# Mutating a nanobody against a DUF732 protein

The target is a DUF732 domain-containing protein from Mycolicibacterium mengxianglii, possibly just one domain of it. The site combines helical residues with neighbouring loops and the end of the chain.

Target sequence: MAALLIGGCGGDEQAAADETFISDLSSDDYWRNTDRANAIDAGHAFCDAVIDLNSQGKTGVDAVSRMLGRYGLKSGPVLLKAAKTNYCPDVDLG

Starting nanobody: QVQLVESGGGLVQPGRSLRLSCAASGYSISLLPLAWYRQAPGKQRELVASISPSGSTNYADSVKGRFTISRDNGKNTVYLQMNSLKPEDTAVYYCNVLNVEYWGQGTQVTVSS

Folding the sequences together gives this model.
Amino acid sequence: MAALLIGGCGGDEQAAADETFISDLSSDDYWRNTDRANAIDAGHAFCDAVIDLNSQGKTGVDAVSRMLGRYGLKSGPVLLKAAKTNYCPDVDLG
Amino acid sequence: QVQLVESGGGLVQPGRSLRLSCAASGYSISLLPLAWYRQAPGKQRELVASISPSGSTNYADSVKGRFTISRDNGKNTVYLQMNSLKPEDTAVYYCNVLNVEYWGQGTQVTVSS
């Protein structure tokens, strides 16, 4: 009862973001057939790569290109939009 | 189903202009860095021009001042306006996401008198 953490809402916010992210991916056959944890990891890996580039004063162009090379022009843009919307909306893609 | 299709090439005389188009289908280009490349016979494919999602452009030195890349996200299309064409611009032109290894058929541009 008194063990409620003031910052405990962080788990609820992440779970909601993950649910929306997975829903955004569901229109694409590749992502629909991808394990949930692996799809979430792919979204975060993309965002982490862009954030790292931005921290170096670079845009995310190289991360976008590499991710699209990996997932192709059909499924890559779906991941890009879903990840940016739900996990890293403020990144600079160039 | 999912592709970038180049068009607008042709045979033109030196000094003339052409406008190439690159229509994307099956996905939105609005967040993508896009580029035009070209490949002349016996040469490696080279980057000609690129445009970022925000509209920032870069050009190969050989085309600066003559070529202009642009994007129309509402039409899901990228353009290359090529002015003051020279025989050295003769090549197959390809549109792609910047630094991605998927290639369409391209569009032939031949500059010859």
């Amino acid at each position: 009862m008194a063990a409620l953490l003031i910052g405990g809402c962080g788990g609820d916010e992440q779970a909601a973001a993950d649910e929306t992210f997975i829903s955004d991916l569901s229109s694409d056959d590749y992502w629909r057939n991808t394990d949930r944890a692996n799809a979430i990891d792919a979204g975060h890996a993309f965002c982490d790569a862009v954030i790292d580039l931005n921290s170096q004063g670079k845009t995310g162009v190289d991360a976008v290109s590499r991710m699209l090379g990996r997932y192709g022009l059909k499924s890559g843009p779906v991941l890009l939009k879903a990840a940016k919307t739900n996990y890293c909306p403020d990144v600079d893609l160039g | 189903q999912v592709q970038l299709v180049e068009s607008g090439g042709g045979l033109v005389q030196p000094g003339r202009s052409l406008r190439l188009s690159c229509a994307a289908s099956g996905y939105s280009i609005s967040l993508l860095p896009l580029a035009w490349y070209r490949q002349a016979p016996g040469k490696q494919r080279e980057l000609v021009a690129s445009i970022s999602p925000s509209g920032s452009t870069n050009y190969a030195d050989s085309v600066k001042g003559r070529f202009t890349i642009s994007r129309d996200n509402g039409k899901n299309t990228v353009y290359l306006q090529m002015n003051s064409l020279k025989p050295e611009d003769t090549a197959v032109y390809y549109c792609n996401v910047l630094n991605v290894e998927y290639w369409g058929q391209g569009t032939q541009v031949t500059v010859s008198s």

Residues are numbered sequentially along each chain, not by an antibody scheme. Every structure and binding outcome here is a computed prediction, with no experimental measurement behind it.

At the start, the nanobody's CDR1 lies across target V61, V64, L68, L73, P77, L80, K81, K84 and L93. CDR2 meets target G94, CDR3 reaches S65, L68, G72 and L73, and framework V2 touches L73 and K74. Each mutant is made from, and compared with, the best design so far, called the working design.

## V to Y at position 100

Problem: What happens when this CDR3 valine becomes a tyrosine?

Solution: Predicted binding is improved. V100 rests against target S65, whereas Y100 lies against target L68 and L73. The larger side chain probably helps by covering these two hydrophobic residues. This mutant becomes the working design.

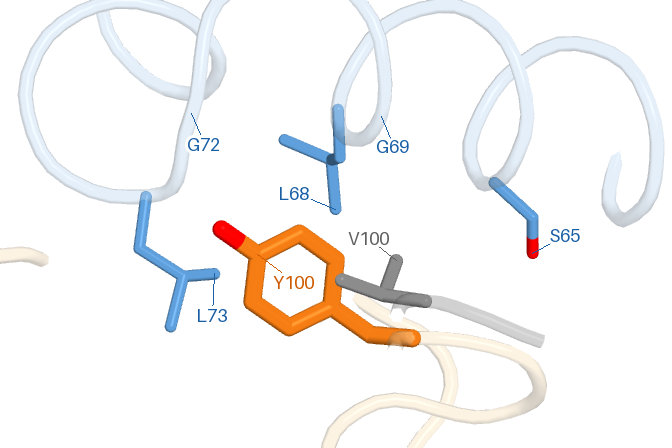
V to Y at position 100 near target S65, L68 and L73, with the old side chain gray, the new one orange and target residues blue. Each close-up shows one of several predicted models, with close polar atoms joined by dashes; a bond that most other predictions lack is treated as absent in the text.

## Y to L at position 100

Problem: How does leucine compare with tyrosine here?

Solution: Predicted binding is essentially unchanged. L100 reaches the same target leucines, L68 and L73, which suggests that nonpolar coverage matters more than the ring itself. Elsewhere, binder N99 gains a hydrogen bond to target D62, while binder S52 loses one to the target G94 backbone. The working design keeps Y100.

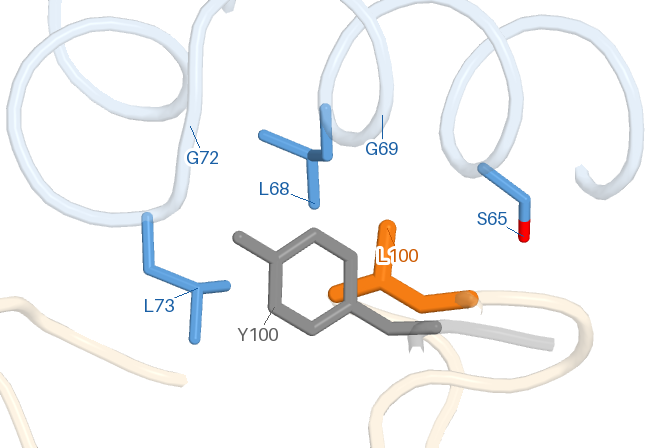
Y to L at position 100, beside target L68 and L73.

## Y to N at position 27, P to L at position 33, L to T at position 98

Problem: What do these two CDR1 mutations and one CDR3 mutation do together?

Solution: Predicted binding is greatly reduced, and the model cannot place the nanobody reliably. In the working design, Y27 contacts target L73 and P77, P33 contacts V61 and V64, and the L98 backbone hydrogen-bonds to S65. Losing hydrophobic surface could contribute, but no single mutation can be blamed. None is kept.

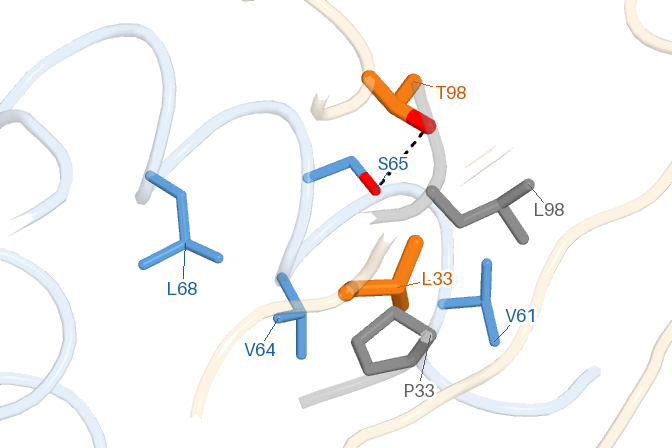
P to L at position 33 and L to T at position 98, near target V61, V64 and S65.

## L to R at position 31

Problem: What is the effect of arginine at this CDR1 position?

Solution: The mutation sharply reduces predicted binding and leaves no dependable pose. L31 nestles against target L80, K81 and K84, where it can meet both a leucine and the nonpolar stems of the lysines. Arginine would bring positive charge close to those lysines, a plausible source of repulsion. L31 stays.

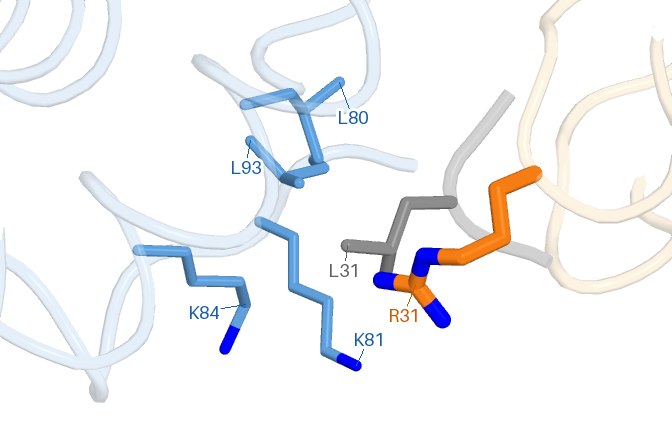
L to R at position 31, with target L80, K81, K84 and L93.

## N to L at position 99

Problem: How does the design respond when this CDR3 asparagine becomes leucine?

Solution: Predicted binding is reduced. Both N99 and L99 only graze target D62 and S65, so the contacts explain little. A polar side chain may simply suit these polar neighbours better. N99 is retained.

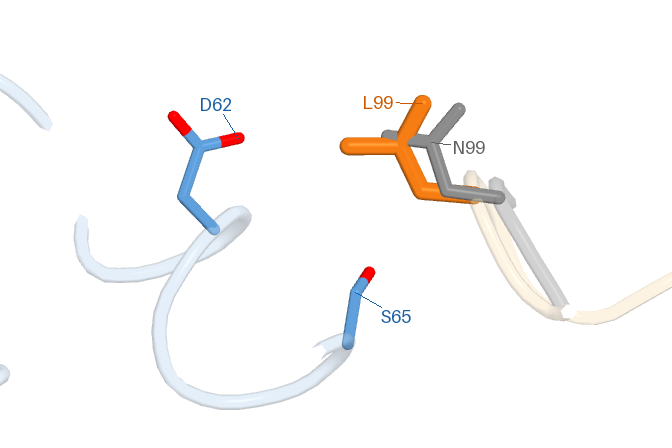
N to L at position 99, near target D62 and S65.

## V to T at position 97

Problem: What follows from replacing a CDR3 valine with the similarly shaped threonine?

Solution: A large reduction in predicted binding follows. V97 brushes target L68 and L73, and T97 sits against L68, so lost contact is not an obvious cause. Threonine swaps a methyl group for a hydroxyl, which may be costly to bury beside leucines. The working design keeps V97.

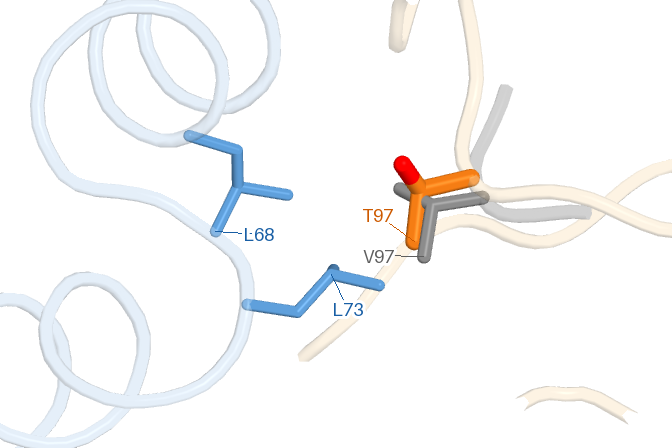
V to T at position 97, beside target L68 and L73.

## P to L at position 33, L to F at position 98, Y to D at position 100

Problem: How do two larger hydrophobic residues and an aspartate fare in combination?

Solution: Predicted binding is much reduced, with the nanobody's placement uncertain. The mutations affect P33 against target V61 and V64, L98 with its backbone bond to S65, and Y100 against L68 and L73. A charge facing those leucines looks unfavourable, though this mutant does not isolate it. All three are dropped.

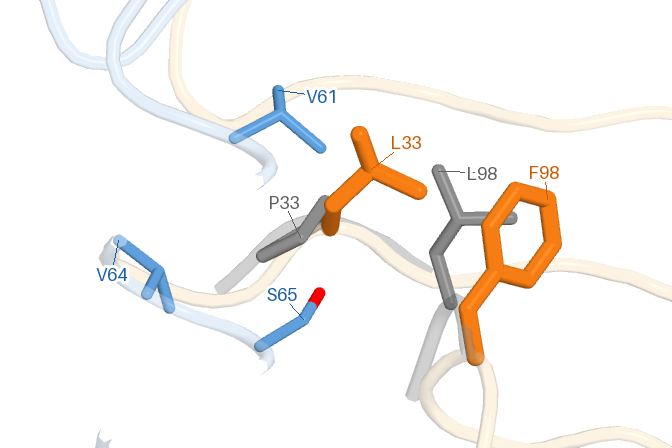
L to F at position 98 and P to L at position 33, overlaid on the earlier design's pose near target V61, V64 and S65.

## Y to T at position 100

Problem: What does threonine alone do at this CDR3 position?

Solution: It reduces predicted binding severely, and no trustworthy pose emerges. Threonine is shorter and more polar than tyrosine or leucine, so in this otherwise unaltered loop it probably covers target L68 and L73 less well. Y100 remains.

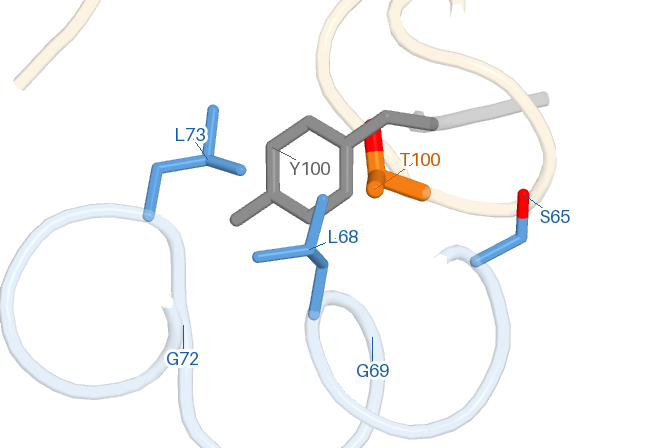
Y to T at position 100, near target L68 and L73.

## Y to E at position 27

Problem: What happens when this CDR1 tyrosine becomes glutamate?

Solution: Predicted binding is strongly reduced, and the complex has no reliable arrangement. The Y27 ring lies against target L73 and P77. Although target K74 is nearby, an acidic side chain seems a poor substitute on this nonpolar surface. The mutation is discarded.

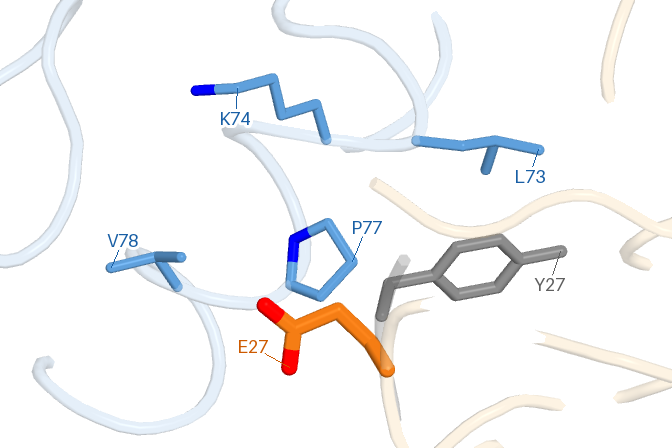
Y to E at position 27, with target L73, K74 and P77.

## V to W at position 97

Problem: How does tryptophan behave in place of this CDR3 valine?

Solution: Here predicted binding is heavily reduced, with no settled pose. V97 makes only light contact with target L68 and L73, but that need not mean there is room to spare. Tryptophan may crowd the interface or distort the loop. V97 stays.

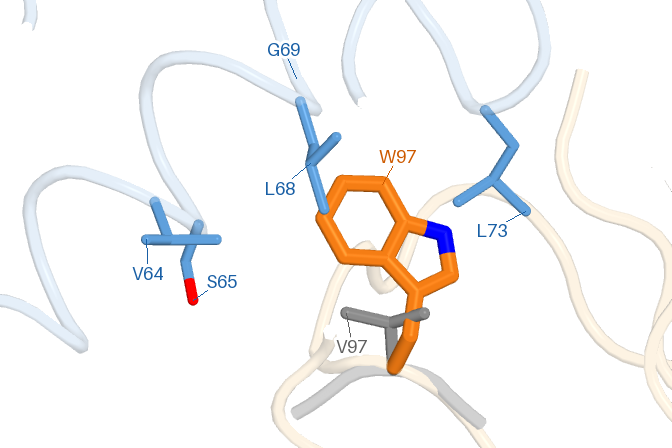
V to W at position 97, overlaid on the earlier design's pose near target L68 and L73.

## Y to Q at position 27

Problem: What does an uncharged amide do at this CDR1 position?

Solution: Predicted binding is greatly reduced. Q27 hydrogen-bonds to the backbone of target L73 and K74 and leans on K74, but the ring's contacts with L73 and P77 are gone. Binder V97 gains contact with L73, while binder V2 leaves K74 and binder P53 leaves G94. The new hydrogen bonds apparently cannot replace the nonpolar contact, and Y27 is retained.

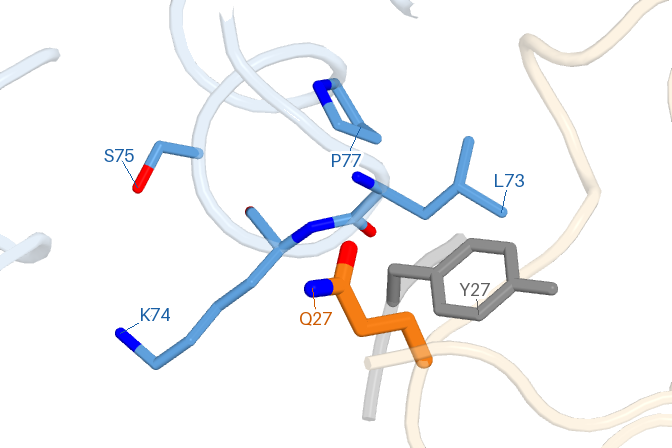
Y to Q at position 27, beside target L73, K74 and P77.

## L to S at position 98, N to H at position 99, Y to T at position 100

Problem: What is the result of changing three consecutive CDR3 residues?

Solution: Predicted binding is about the same. S98 loses the backbone bond to target S65 and merely skims it, H99 moves onto V61, and T100 touches L68 but not L73. Binder V97 and Y102 pick up contact with L73, while binder P33 loses V61.

Since T100 alone is so damaging in the predictions, the accompanying mutations appear to compensate, perhaps by letting neighbours cover L73. The working design does not change.

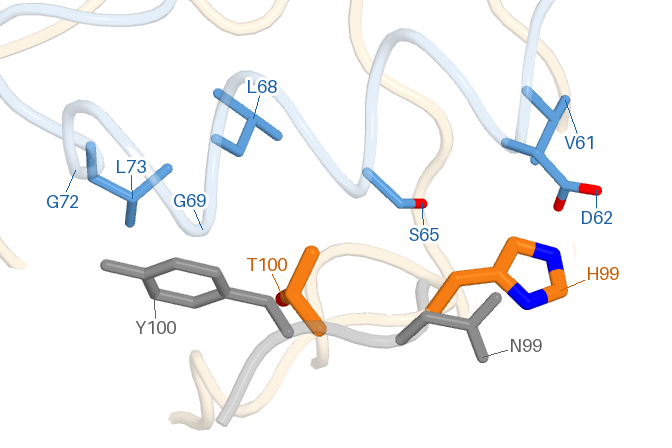
Y to T at position 100 and N to H at position 99, near target V61, S65, L68 and L73.

## P to V at position 33, L to Y at position 98, E to D at position 101

Problem: How does this set of CDR1 and CDR3 mutations perform?

Solution: Together they improve predicted binding. V33 keeps the proline's contact with target V61 but not V64. Y98 preserves the backbone hydrogen bond to S65, and neither E101 nor D101 contacts the target consistently. These contacts do not explain the gain, and no one mutation can take the credit. All three enter the working design.

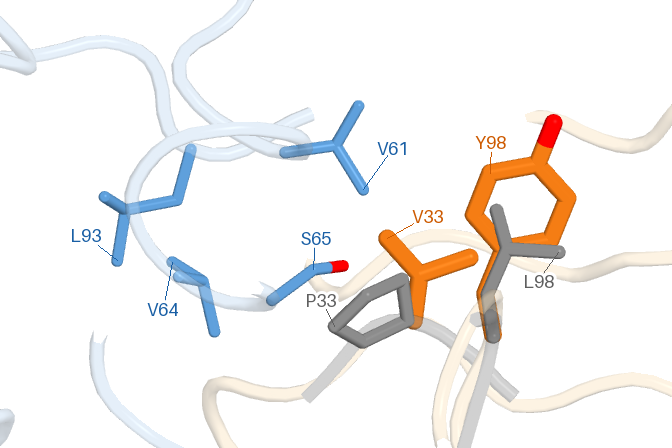
P to V at position 33 and L to Y at position 98, with target V61, V64 and S65.

## P to R at position 53

Problem: What happens when this CDR2 proline becomes arginine?

Solution: Predicted binding is reduced. P53 rests on target G94. R53 touches L93 and forms a backbone-to-backbone hydrogen bond with G94, but brings its positive charge close to target K84.

Binder V33 gains contact with G94 and binder N99 bonds to D62, whereas binder L31 loses K84 and L93, and binder S52 loses contact with G94. Repulsion and the disturbed L31 contacts probably outweigh the gains. P53 stays.

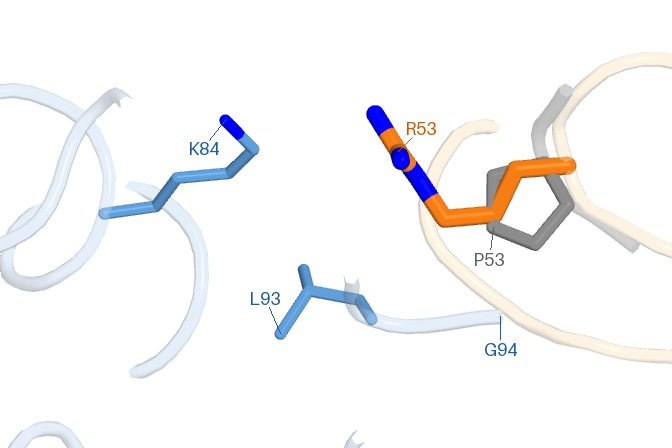
P to R at position 53, near target K84, L93 and G94.

## Y to I at position 27, N to T at position 99, Y to F at position 100

Problem: What comes of replacing both tyrosines along with the asparagine?

Solution: The reduction in predicted binding is large, and the model finds no convincing placement. Y27 and Y100 both contact target L73, along with P77 and L68 respectively, while N99 lightly touches D62 and S65. Isoleucine and phenylalanine are hydrophobic, so shape may matter too, but the three effects cannot be separated. None is carried forward.

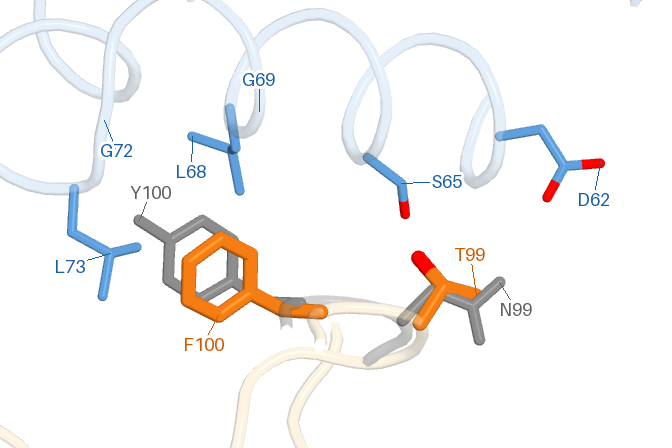
Y to F at position 100 and N to T at position 99, overlaid on the earlier design's pose near target D62, S65, L68 and L73.

## S to D at position 30

Problem: What does aspartate do in place of this CDR1 serine?

Solution: Predicted binding is improved. Neither S30 nor D30 has a lasting contact with the target, so the reason is unclear. The negative charge might complement target K81 and K84 from a distance, as they adjoin binder L31, or it might steady the loop. D30 joins the working design.

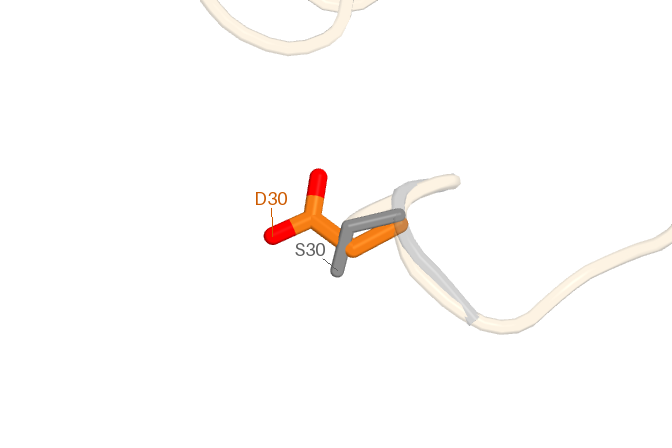
S to D at position 30, with no target residue close enough to be drawn.

## Y to F at position 27

Problem: What is the effect of removing this tyrosine's hydroxyl?

Solution: The mutation improves predicted binding. F27 lies against target L73 and P77 just as Y27 does. Given the results with glutamate and glutamine, the ring seems to be the useful part, and a less polar ring may suit this surface better. The working design takes F27.

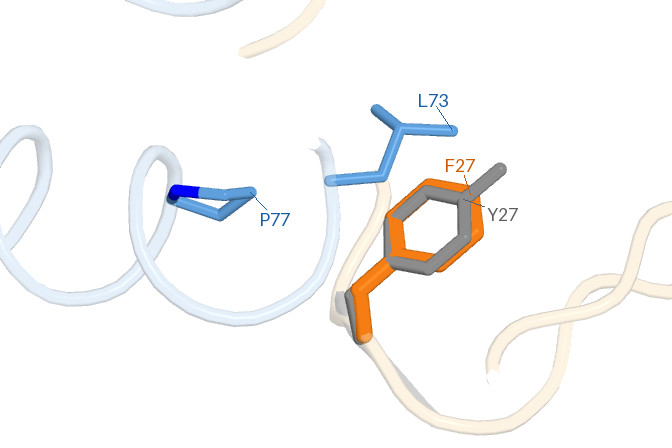
Y to F at position 27, beside target L73 and P77.

## N to Q at position 99

Problem: What does lengthening this CDR3 amide by one carbon do?

Solution: Predicted binding is effectively unchanged. N99 only brushes target S65, while Q99 rests against it and forms a hydrogen bond. That bond may do little more than replace one to water. The working design keeps N99.

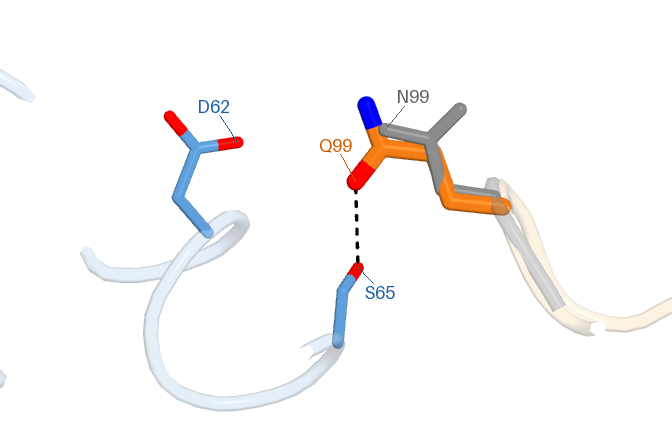
N to Q at position 99, near target D62 and S65.

## What this target wants from a binder

The best design overall carries F27, D30, V33, Y98, Y100 and D101. Its predicted binding is greatly improved over the start, and its interface is modelled with confidence.

Final nanobody: QVQLVESGGGLVQPGRSLRLSCAASGFSIDLLVLAWYRQAPGKQRELVASISPSGSTNYADSVKGRFTISRDNGKNTVYLQMNSLKPEDTAVYYCNVYNYDYWGQGTQVTVSS

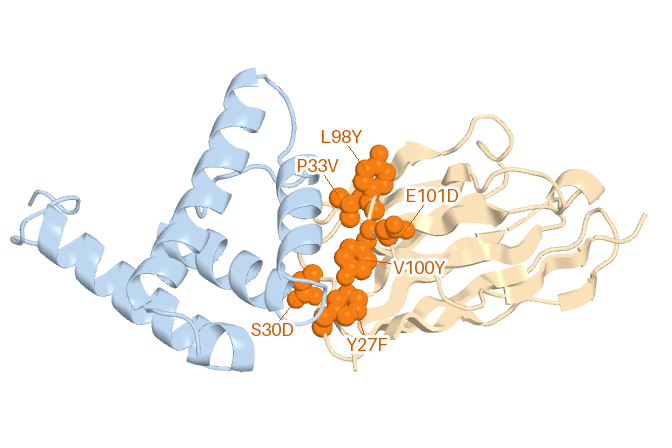
The whole final complex, with the target pale blue, the nanobody pale orange and side chains that differ from the start as orange spheres.

The predictions favor hydrophobic coverage of target L68, L73 and P77. Binder position 27 does best with phenylalanine, and position 100 with tyrosine or leucine. Position 97 prefers valine to either polar threonine or bulky tryptophan. Framework V2 also lies against target L73 and K74.

Binder L31 contacts target L80, K81, K84 and L93, while binder S52, P53 and S54 hold the end of the target chain through close contact and hydrogen bonds to G94. Binder V33 and Y98 both meet target V61, and the Y98 backbone bonds to S65, though these two are favored only as a set with D101. At the margins, the predictions favor aspartate at position 30 and an amide over leucine at position 99.

They argue against arginine at positions 31 and 53 near the target's lysines, glutamate or glutamine at position 27, and threonine at position 100 without compensating changes. An added hydrogen bond does not by itself improve predicted binding, particularly when it comes at the cost of nonpolar contact.